A minibinder against a clostridial dUTPase

The problem at this site is how to grip a surface that is largely acidic and polar. On this dUTPase from Clostridia, carboxylates line a mostly helical face with only a few hydrophobic side chains among them, and any polar group that a binder covers needs a partner to replace its water. The binder has 80 residues. All structures and outcomes here are computational predictions, not measurements, and only experiment could confirm them.

Target sequence: MNLQNFFKVQDEANKLLVMDKTLNDYKLTARKLLSLHVKLSDLANETKCFRYWEEEDNSPSKDAIMTKYIDCLSHILTIGLDKNYSDLKEVDLNPNDDCLSDQFLNLFIDLNDIIISPSKDHYQTLFEDFMSLGISLGYSESIIDDKYHSKMHSFISSK

Starting binder: SVDSDSPEGKYYKKLAAELREEVAKKIKENDFILVSLKGLLERLKKRTADGDDPEVMAREYERLLHRIDYQIRMNKLKNQ

Predicted structure:
């Protein structure tokens, strides 16, 4: 999967954000990392994969899951831009046969590795495992590309 | 950062090599280890060959070893 257009579009979109001027560089980076944590949790919540109990009539919404997946992708790309990892050209698309809950636990560990030991190597691992989650959710590379760019062009055009 | 030719640098080079060998062995013995983590090992090996800080490399191999051990433990639980 080629990442250069994703980084370019995300960078353009991010320049349109109204920033909290009270944040220094450390706090801004911390907010971007926390925001990704929150978005990964939102996605897990939409899949209902965290439930160790049964609930009545609460089927996952496929459209809501896709929306939250693309939100996560935007935040992952934003971390890459913030950390100067955006020269990463490609990531591999590998199936992951683990259940969704195990995949989410692994993604949280991947993110924590970036927080405590920032490197492009850990960033690439997070990105690859996130793409593996997308395959498990039933998404092709072309569908992810289409949904991401459609969302970003809509956002950019609205400014 | 640690000078690789110092006594500390030599210690961390040896530690990193030992940890790298243990990670490689566990990956070879366990076919369920995520492909992304196998790729991480290869990227860390390239950084080692490129002469990156030996203390940083030792920490990265130890971190990867903990990730591998977690996967081995979870795989045992899945097969109970």
């Amino acid at each position: 999967m080629n990442l250069q257009n994703f980084f370019k579009v995300q960078d353009e979109a991010n320049k349109l954000l109204v920033m909290d001027k009270t944040l220094n560089d450390y706090k801004l980076t911390a907010r971007k990392l926390l925001s990704l944590h929150v978005k990964l949790s939102d996605l897990a919540n939409e899949t209902k994969c965290f439930r160790y109990w049964e609930e009545e009539d609460n089927s996952p919404s496929k459209d809501a899951i896709m929306t939250k997946y693309i939100d996560c992708l935007s935040h992952i790309l934003t971390i890459g831009l913030d950390k100067n990892y955006s020269d990463l050209k490609e990531v591999d698309l590998n199936p992951n046969d683990d259940c969704l809950s195990d995949q989410f636990l692994n993604l949280f560990i991947d993110l924590n590795d970036i927080i405590i030991s920032p490197s492009k190597d850990h960033y690439q691992t997070l990105f690859e495992d996130f793409m593996s989650l997308g395959i498990s959710l039933g998404y092709s590379e072309s569908i992810i590309d289409d949904k991401y760019h459609s969302k970003m062009h809509s956002f950019i055009s609205s400014k | 950062s640690v000078d690789s030719d110092s006594p500390e640098g030599k210690y961390y080079k040896k530690l990193a090599a030992e940890l790298r060998e243990e990670v490689a062995k566990k990956i070879k013995e366990n076919d369920f280890i995520l492909v992304s983590l196998k790729g991480l090992l290869e990227r860390l090996k390239k950084r080692t060959a490129d002469g990156d800080d030996p203390e940083v490399m030792a920490r990265e191999y130890e971190r990867l070893l903990h990730r591998i051990d977690y996967q081995i433990r979870m795989n045992k639980l899945k097969n109970q």

The starting design, our first incumbent, engages the target mainly through its helices 2 and 3. Each variant is built on the incumbent and judged against it.

1. R43Q, R67T and K78L together are strongly disfavored by the calculation. In the incumbent, binder Arg43 on helix 2 forms a salt bridge with target Asp121, while on helix 3 Arg67 pairs with target Asp110 and Asp113, and Lys78 with Asp98 and Asp102. The variant cannot be placed reliably on the target, plausibly because neutral side chains leave these acids unpartnered. The incumbent stays.

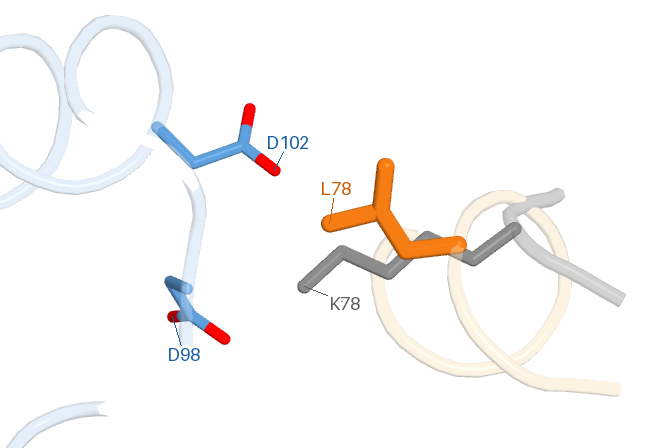
K78L near target Asp98 and Asp102, overlaid on the earlier pose, with the old side chain gray, the new orange and target residues blue. Here and below, any dashes link polar atoms that lie close in one sampled model; the text follows the consensus of the predictions, so the two can differ.

2. With E60F, R63F and R67K, computed binding drops sharply, and the edits are discarded. Binder Glu60 hydrogen-bonds to target Ser117 and His122, and Arg63 lies against Asp113 and Ile116. Phenylalanine supplies neither hydrogen bonds nor charge. Lysine keeps the charge at 67 but may lack the breadth of a guanidinium, which here also hydrogen-bonds to target Asn106. No dependable pose emerges to test this reading.

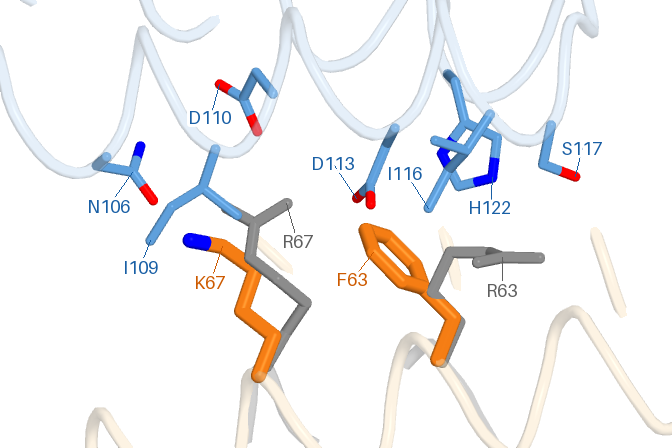
R67K and R63F overlaid on the earlier pose, near target Asn106, Asp110, Asp113 and Ile116.

3. S36L, L40F and E60R are predicted to be severely deleterious and are not kept. Leucine cannot make the hydrogen bond from binder Ser36 to target Asp129, phenylalanine may crowd the spot where Leu40 meets target Asp121, and arginine reverses the charge facing Ser117 and His122. Any of these could explain why the binding mode becomes uncertain.

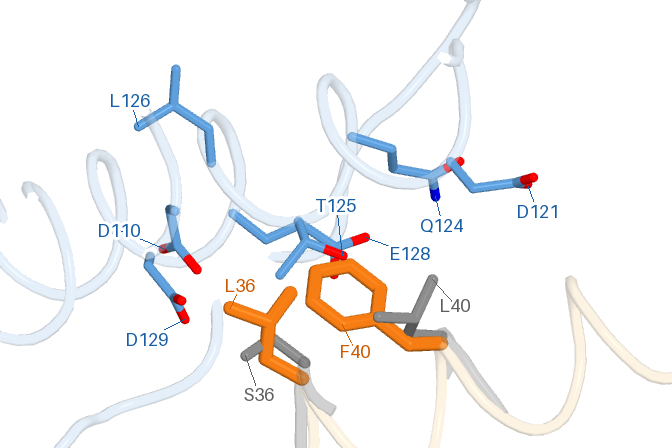
S36L and L40F overlaid on the earlier pose, with target Asp121, Thr125 and Asp129 among the residues drawn.

4. The combination G9S, V35P and G39K is predicted to be neutral. Binder position 9, on helix 1, has no lasting target contact either way. Pro35 rests on target Asn94 as valine did, and Lys39 gains a salt bridge to target Asp92. An exposed ion pair may barely repay the cost of shedding water, though the other edits could mask a gain. The incumbent is unchanged.

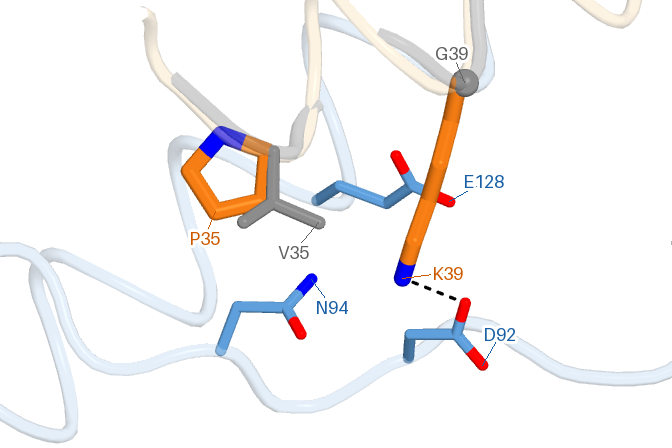
G39K and V35P with target Asp92, Asn94 and Glu128.

5. V35P, E60D and Y61F raise predicted affinity, and this variant becomes the incumbent. Binder Pro35, at the start of helix 2 where proline is easily accommodated, still meets target Asn94. Asp60 keeps the hydrogen bond to target Ser117 and now simply lies against His122; position 61 makes no sustained contact before or after. Binder Leu40 also gains contact with His122, and Arg43 nestles against Asp121. Perhaps the shorter acid lets the helices seat better, but no edit is isolated.

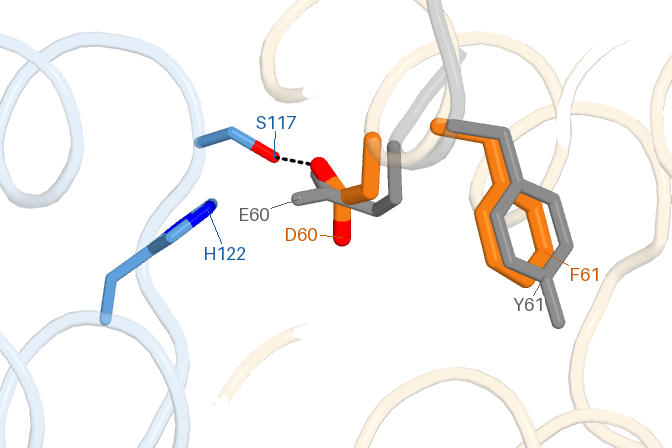
E60D and Y61F with target Ser117 and His122.

6. After R43K, R47N and R67V, the binder is far less likely to bind, by the model, so the incumbent stands. Besides its salt bridge, binder Arg43 hydrogen-bonds to the backbone of target Asp121 and to Thr125, a network lysine would struggle to reproduce. Asn47 cannot replace the ion pair between Arg47 and Asp121, and Val67 offers target Asp110 and Asp113 nothing polar. The complex has no trustworthy pose.

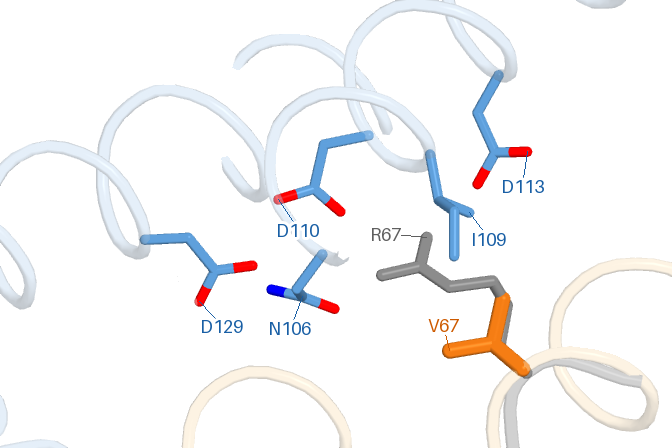
R67V overlaid on the earlier pose, near target Asn106, Ile109, Asp110 and Asp113.

7. For L34H, R47N and R67I, predicted affinity falls steeply, and the variant is dropped. Binder Leu34, in a loop, only grazes target Asn96 and nearby polar residues, so the lost arginines are the likelier cause. Isoleucine might mimic the contact of the Arg67 stem with target Ile109, but not its salt bridges. The model finds no convincing placement.

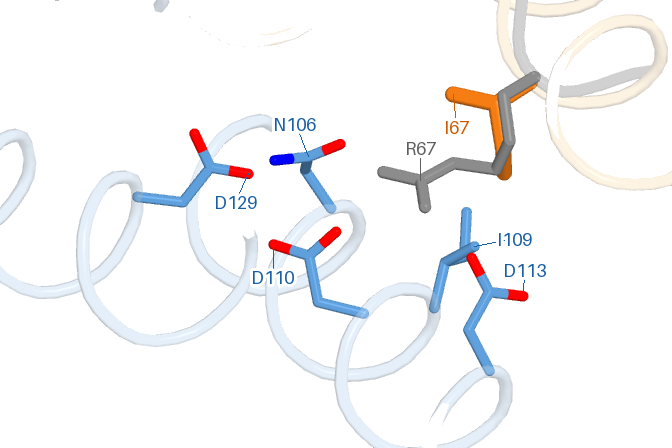
R67I overlaid on the earlier pose, near target Ile109, Asp110 and Asp113.

8. L34I, D60K and R67D are heavily disfavored by the calculation and go no further. The loop edit is conservative, but the others reverse charges on binder helix 3. Asp67 would face target Asp110 and Asp113, presumably repelling them, and Lys60 removes the short hydrogen-bond acceptor beside target Ser117. With the pose unresolved, their shares of the loss are unknown.

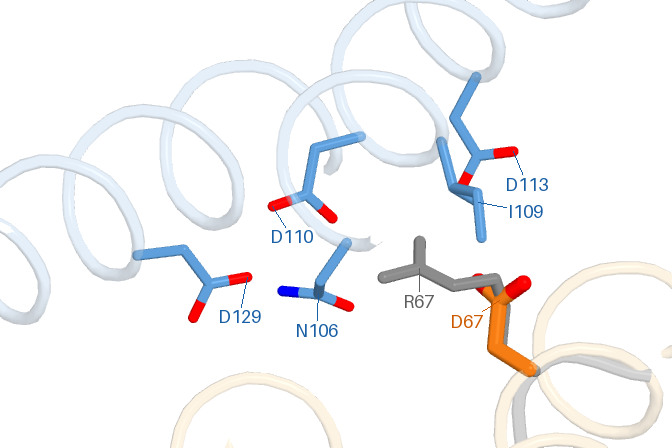
R67D overlaid on the earlier pose, near target Asn106, Asp110 and Asp113.

9. Computed binding goes up with L41F and Y70R, and both pass into the new incumbent. Binder Tyr70 had come to only brush target Leu105 and Ile109, whereas Arg70 lies properly against Ile109. Its aliphatic stem can cover a hydrophobic side chain while its charge may complement the acidic surroundings, although no salt bridge appears. Position 41 has no persistent target contact as leucine or phenylalanine, but could contribute through the binder's fold.

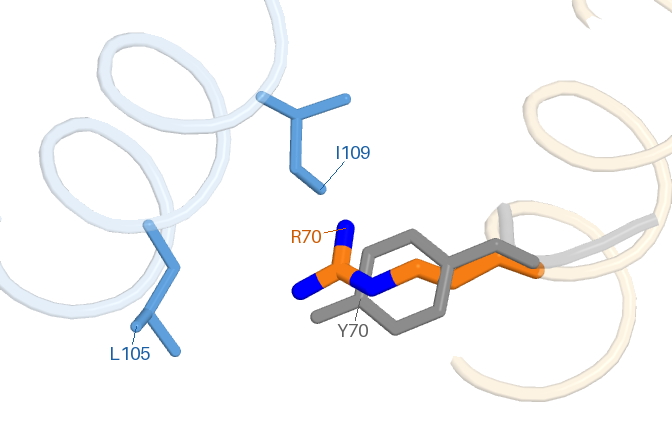
Y70R with target Leu105 and Ile109.

10. L40D, R47K and R70N send computed binding far down, and the incumbent is retained. Binder Leu40 covers target Asp121 and His122, so aspartate there would put one carboxylate beside another. Asn70 is probably too short and polar to cover target Ile109. Lys47 preserves its charge and looks the mildest change, but the predicted pose is too uncertain to tell.

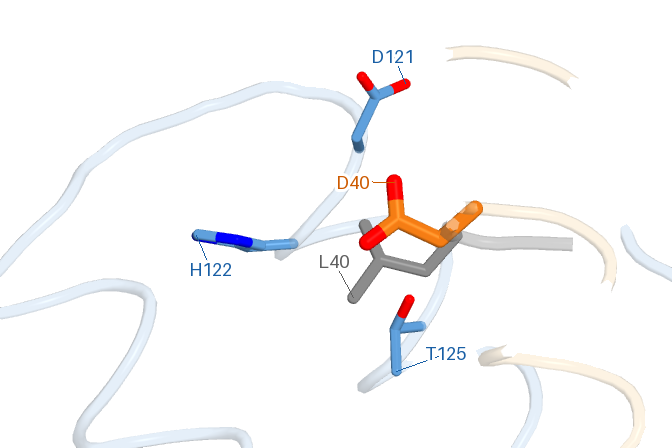
L40D with target Asp121, His122 and Thr125.

11. The calculation strongly disfavors L34D, L44E and R67N, which are set aside. Binder Leu34 and Leu44 sit at the fringe of the interface, the former near target Asp98 and Asp129, the latter near Asp121. Making them acidic while neutralizing position 67 probably worsens the electrostatic match throughout, and no clear binding mode survives.

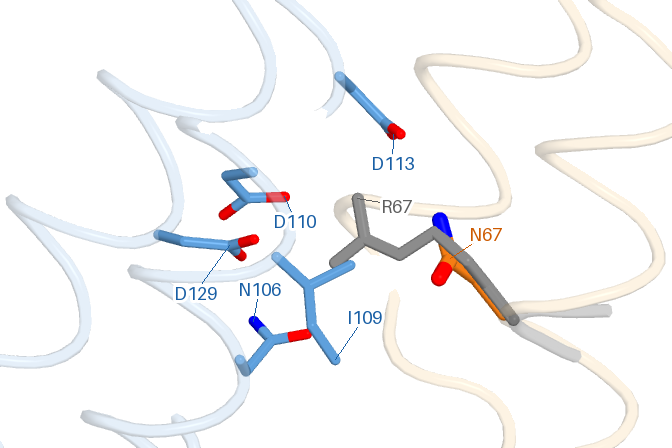
R67N overlaid on the earlier pose, near target Asn106, Asp110 and Asp113.

12. L34F, P35I and L40F make binding much less likely, by the model, and are rejected. Every charge is preserved, yet the pose is unreliable, which suggests a problem of shape. Binder Phe40 may be too bulky against target Asp121 and His122, consistent with variant 3, though Phe34 in the loop or the replacement of Pro35 beside target Asn94 could also be responsible.

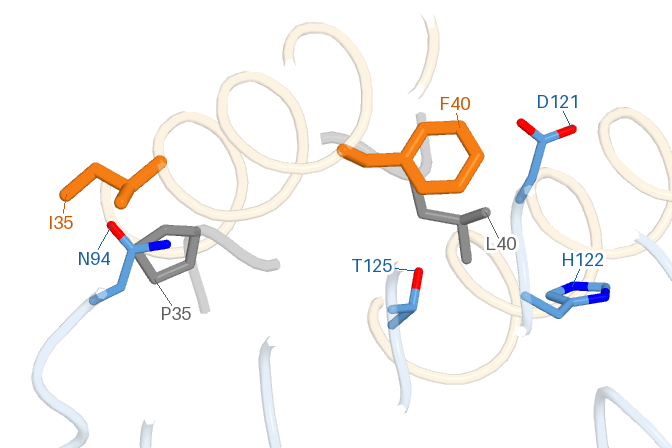
L40F and P35I overlaid on the earlier pose, near target Asn94, Asp121, His122 and Thr125.

13. R43P with R47E is predicted to be highly deleterious, leaving the incumbent in place. Both binder arginines paired with target Asp121; neither replacement holds any contact, and the binder adopts a different pose. Proline within helix 2 probably distorts it, while glutamate would repel the former partner.

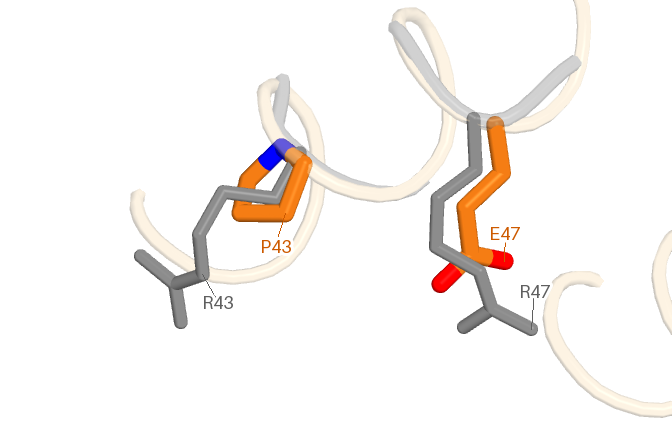
R43P and R47E, with the old binder overlaid on the new pose and no target residue near enough to draw.

14. L19D, R20I and N75H are predicted to be beneficial, and the variant takes over as incumbent. Binder positions 19 and 20 on helix 1, and 75 on helix 3, make no consistent target contact before or after. The contacts do not explain this gain; an effect on the binder's own fold is only a guess.

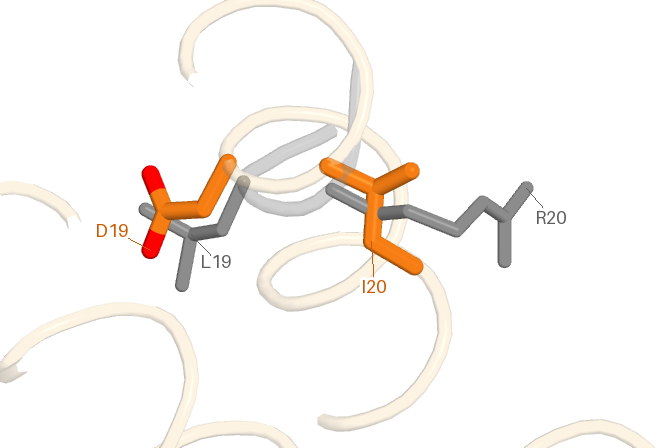
L19D and R20I, with no target residue near enough to draw.

15. With R43K, R47Q and R70L, predicted affinity falls a long way, and the incumbent holds. Binder Lys43 still lies against target Asp121 and Gln124, but the salt bridge and the hydrogen bonds to the Asp121 backbone and Thr125 are gone. Gln47 only skims Asp121, and Leu70 scarcely reaches target Ile109. Positive charge alone evidently does not reproduce the Arg43 network, though all three edits may contribute to the loss.

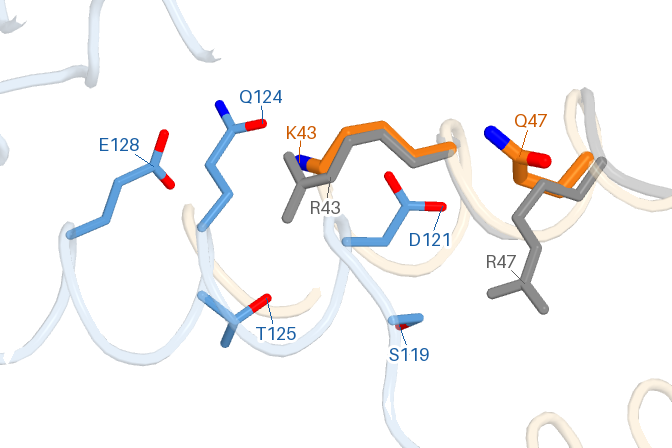
R43K and R47Q with target Ser119, Asp121, Gln124, Thr125 and Glu128.

16. R43T, R59M and R67A are strongly disfavored by the calculation and are not adopted. Binder Arg59 only brushes target Ile116 and Ser117, so it probably matters least. Threonine and alanine are short and uncharged, unable to replace the links from Arg43 to target Asp121 or from Arg67 to Asp110 and Asp113. The model cannot settle on a pose.

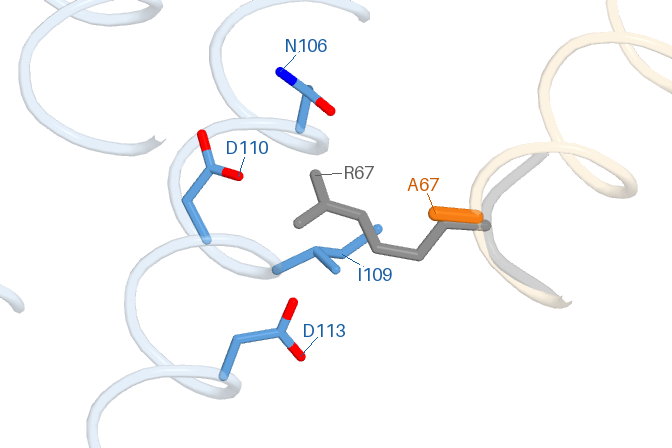
R67A overlaid on the earlier pose, near target Asn106, Ile109, Asp110 and Asp113.

The best design overall is variant 14, carrying L19D, R20I, V35P, L41F, E60D, Y61F, Y70R and N75H. It is predicted to bind far better than the start, with a confidently modelled interface.

Final binder: SVDSDSPEGKYYKKLAAEDIEEVAKKIKENDFILPSLKGLFERLKKRTADGDDPEVMARDFERLLHRIDRQIRMHKLKNQ

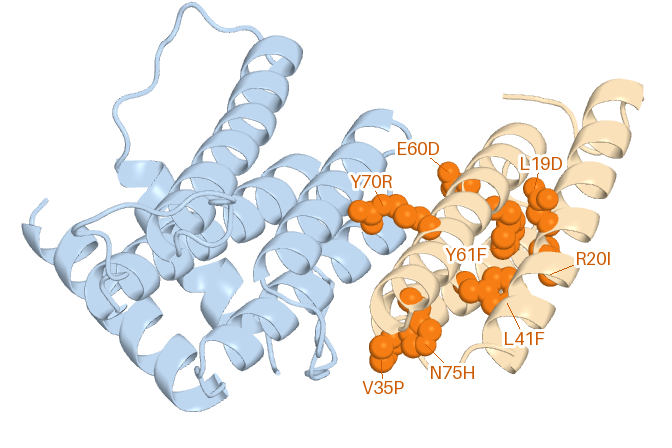
The whole final complex, target pale blue and binder pale orange, with side chains that differ from the start as orange spheres.

For this target, the predictions favor long, basic side chains facing the acids. On binder helix 2, Arg43 and Arg47 converge on target Asp121. On helix 3, Arg67 spans Asn106, Asp110 and Asp113, Arg63 pairs with Asp113 and covers Ile116, and Lys78 engages Asp98 and Asp102. Every variant replacing Arg43, Arg47 or Arg67 fares much worse in the calculation, lysine included, although other edits always accompany the change.

Around these anchors, the predictions favor fit: binder Leu40 against target Asp121 and His122, Asp60 accepting a hydrogen bond from Ser117, Ser36 donating one to Asp129, Pro35 on Asn94, Arg70 along Ile109 and Met74 against Asp102. They argue against acids facing the target's carboxylates, proline in the middle of helix 2, an aromatic ring at binder position 40, and a basic or aromatic side chain at 60. An extra salt bridge at the edge need not improve computed binding.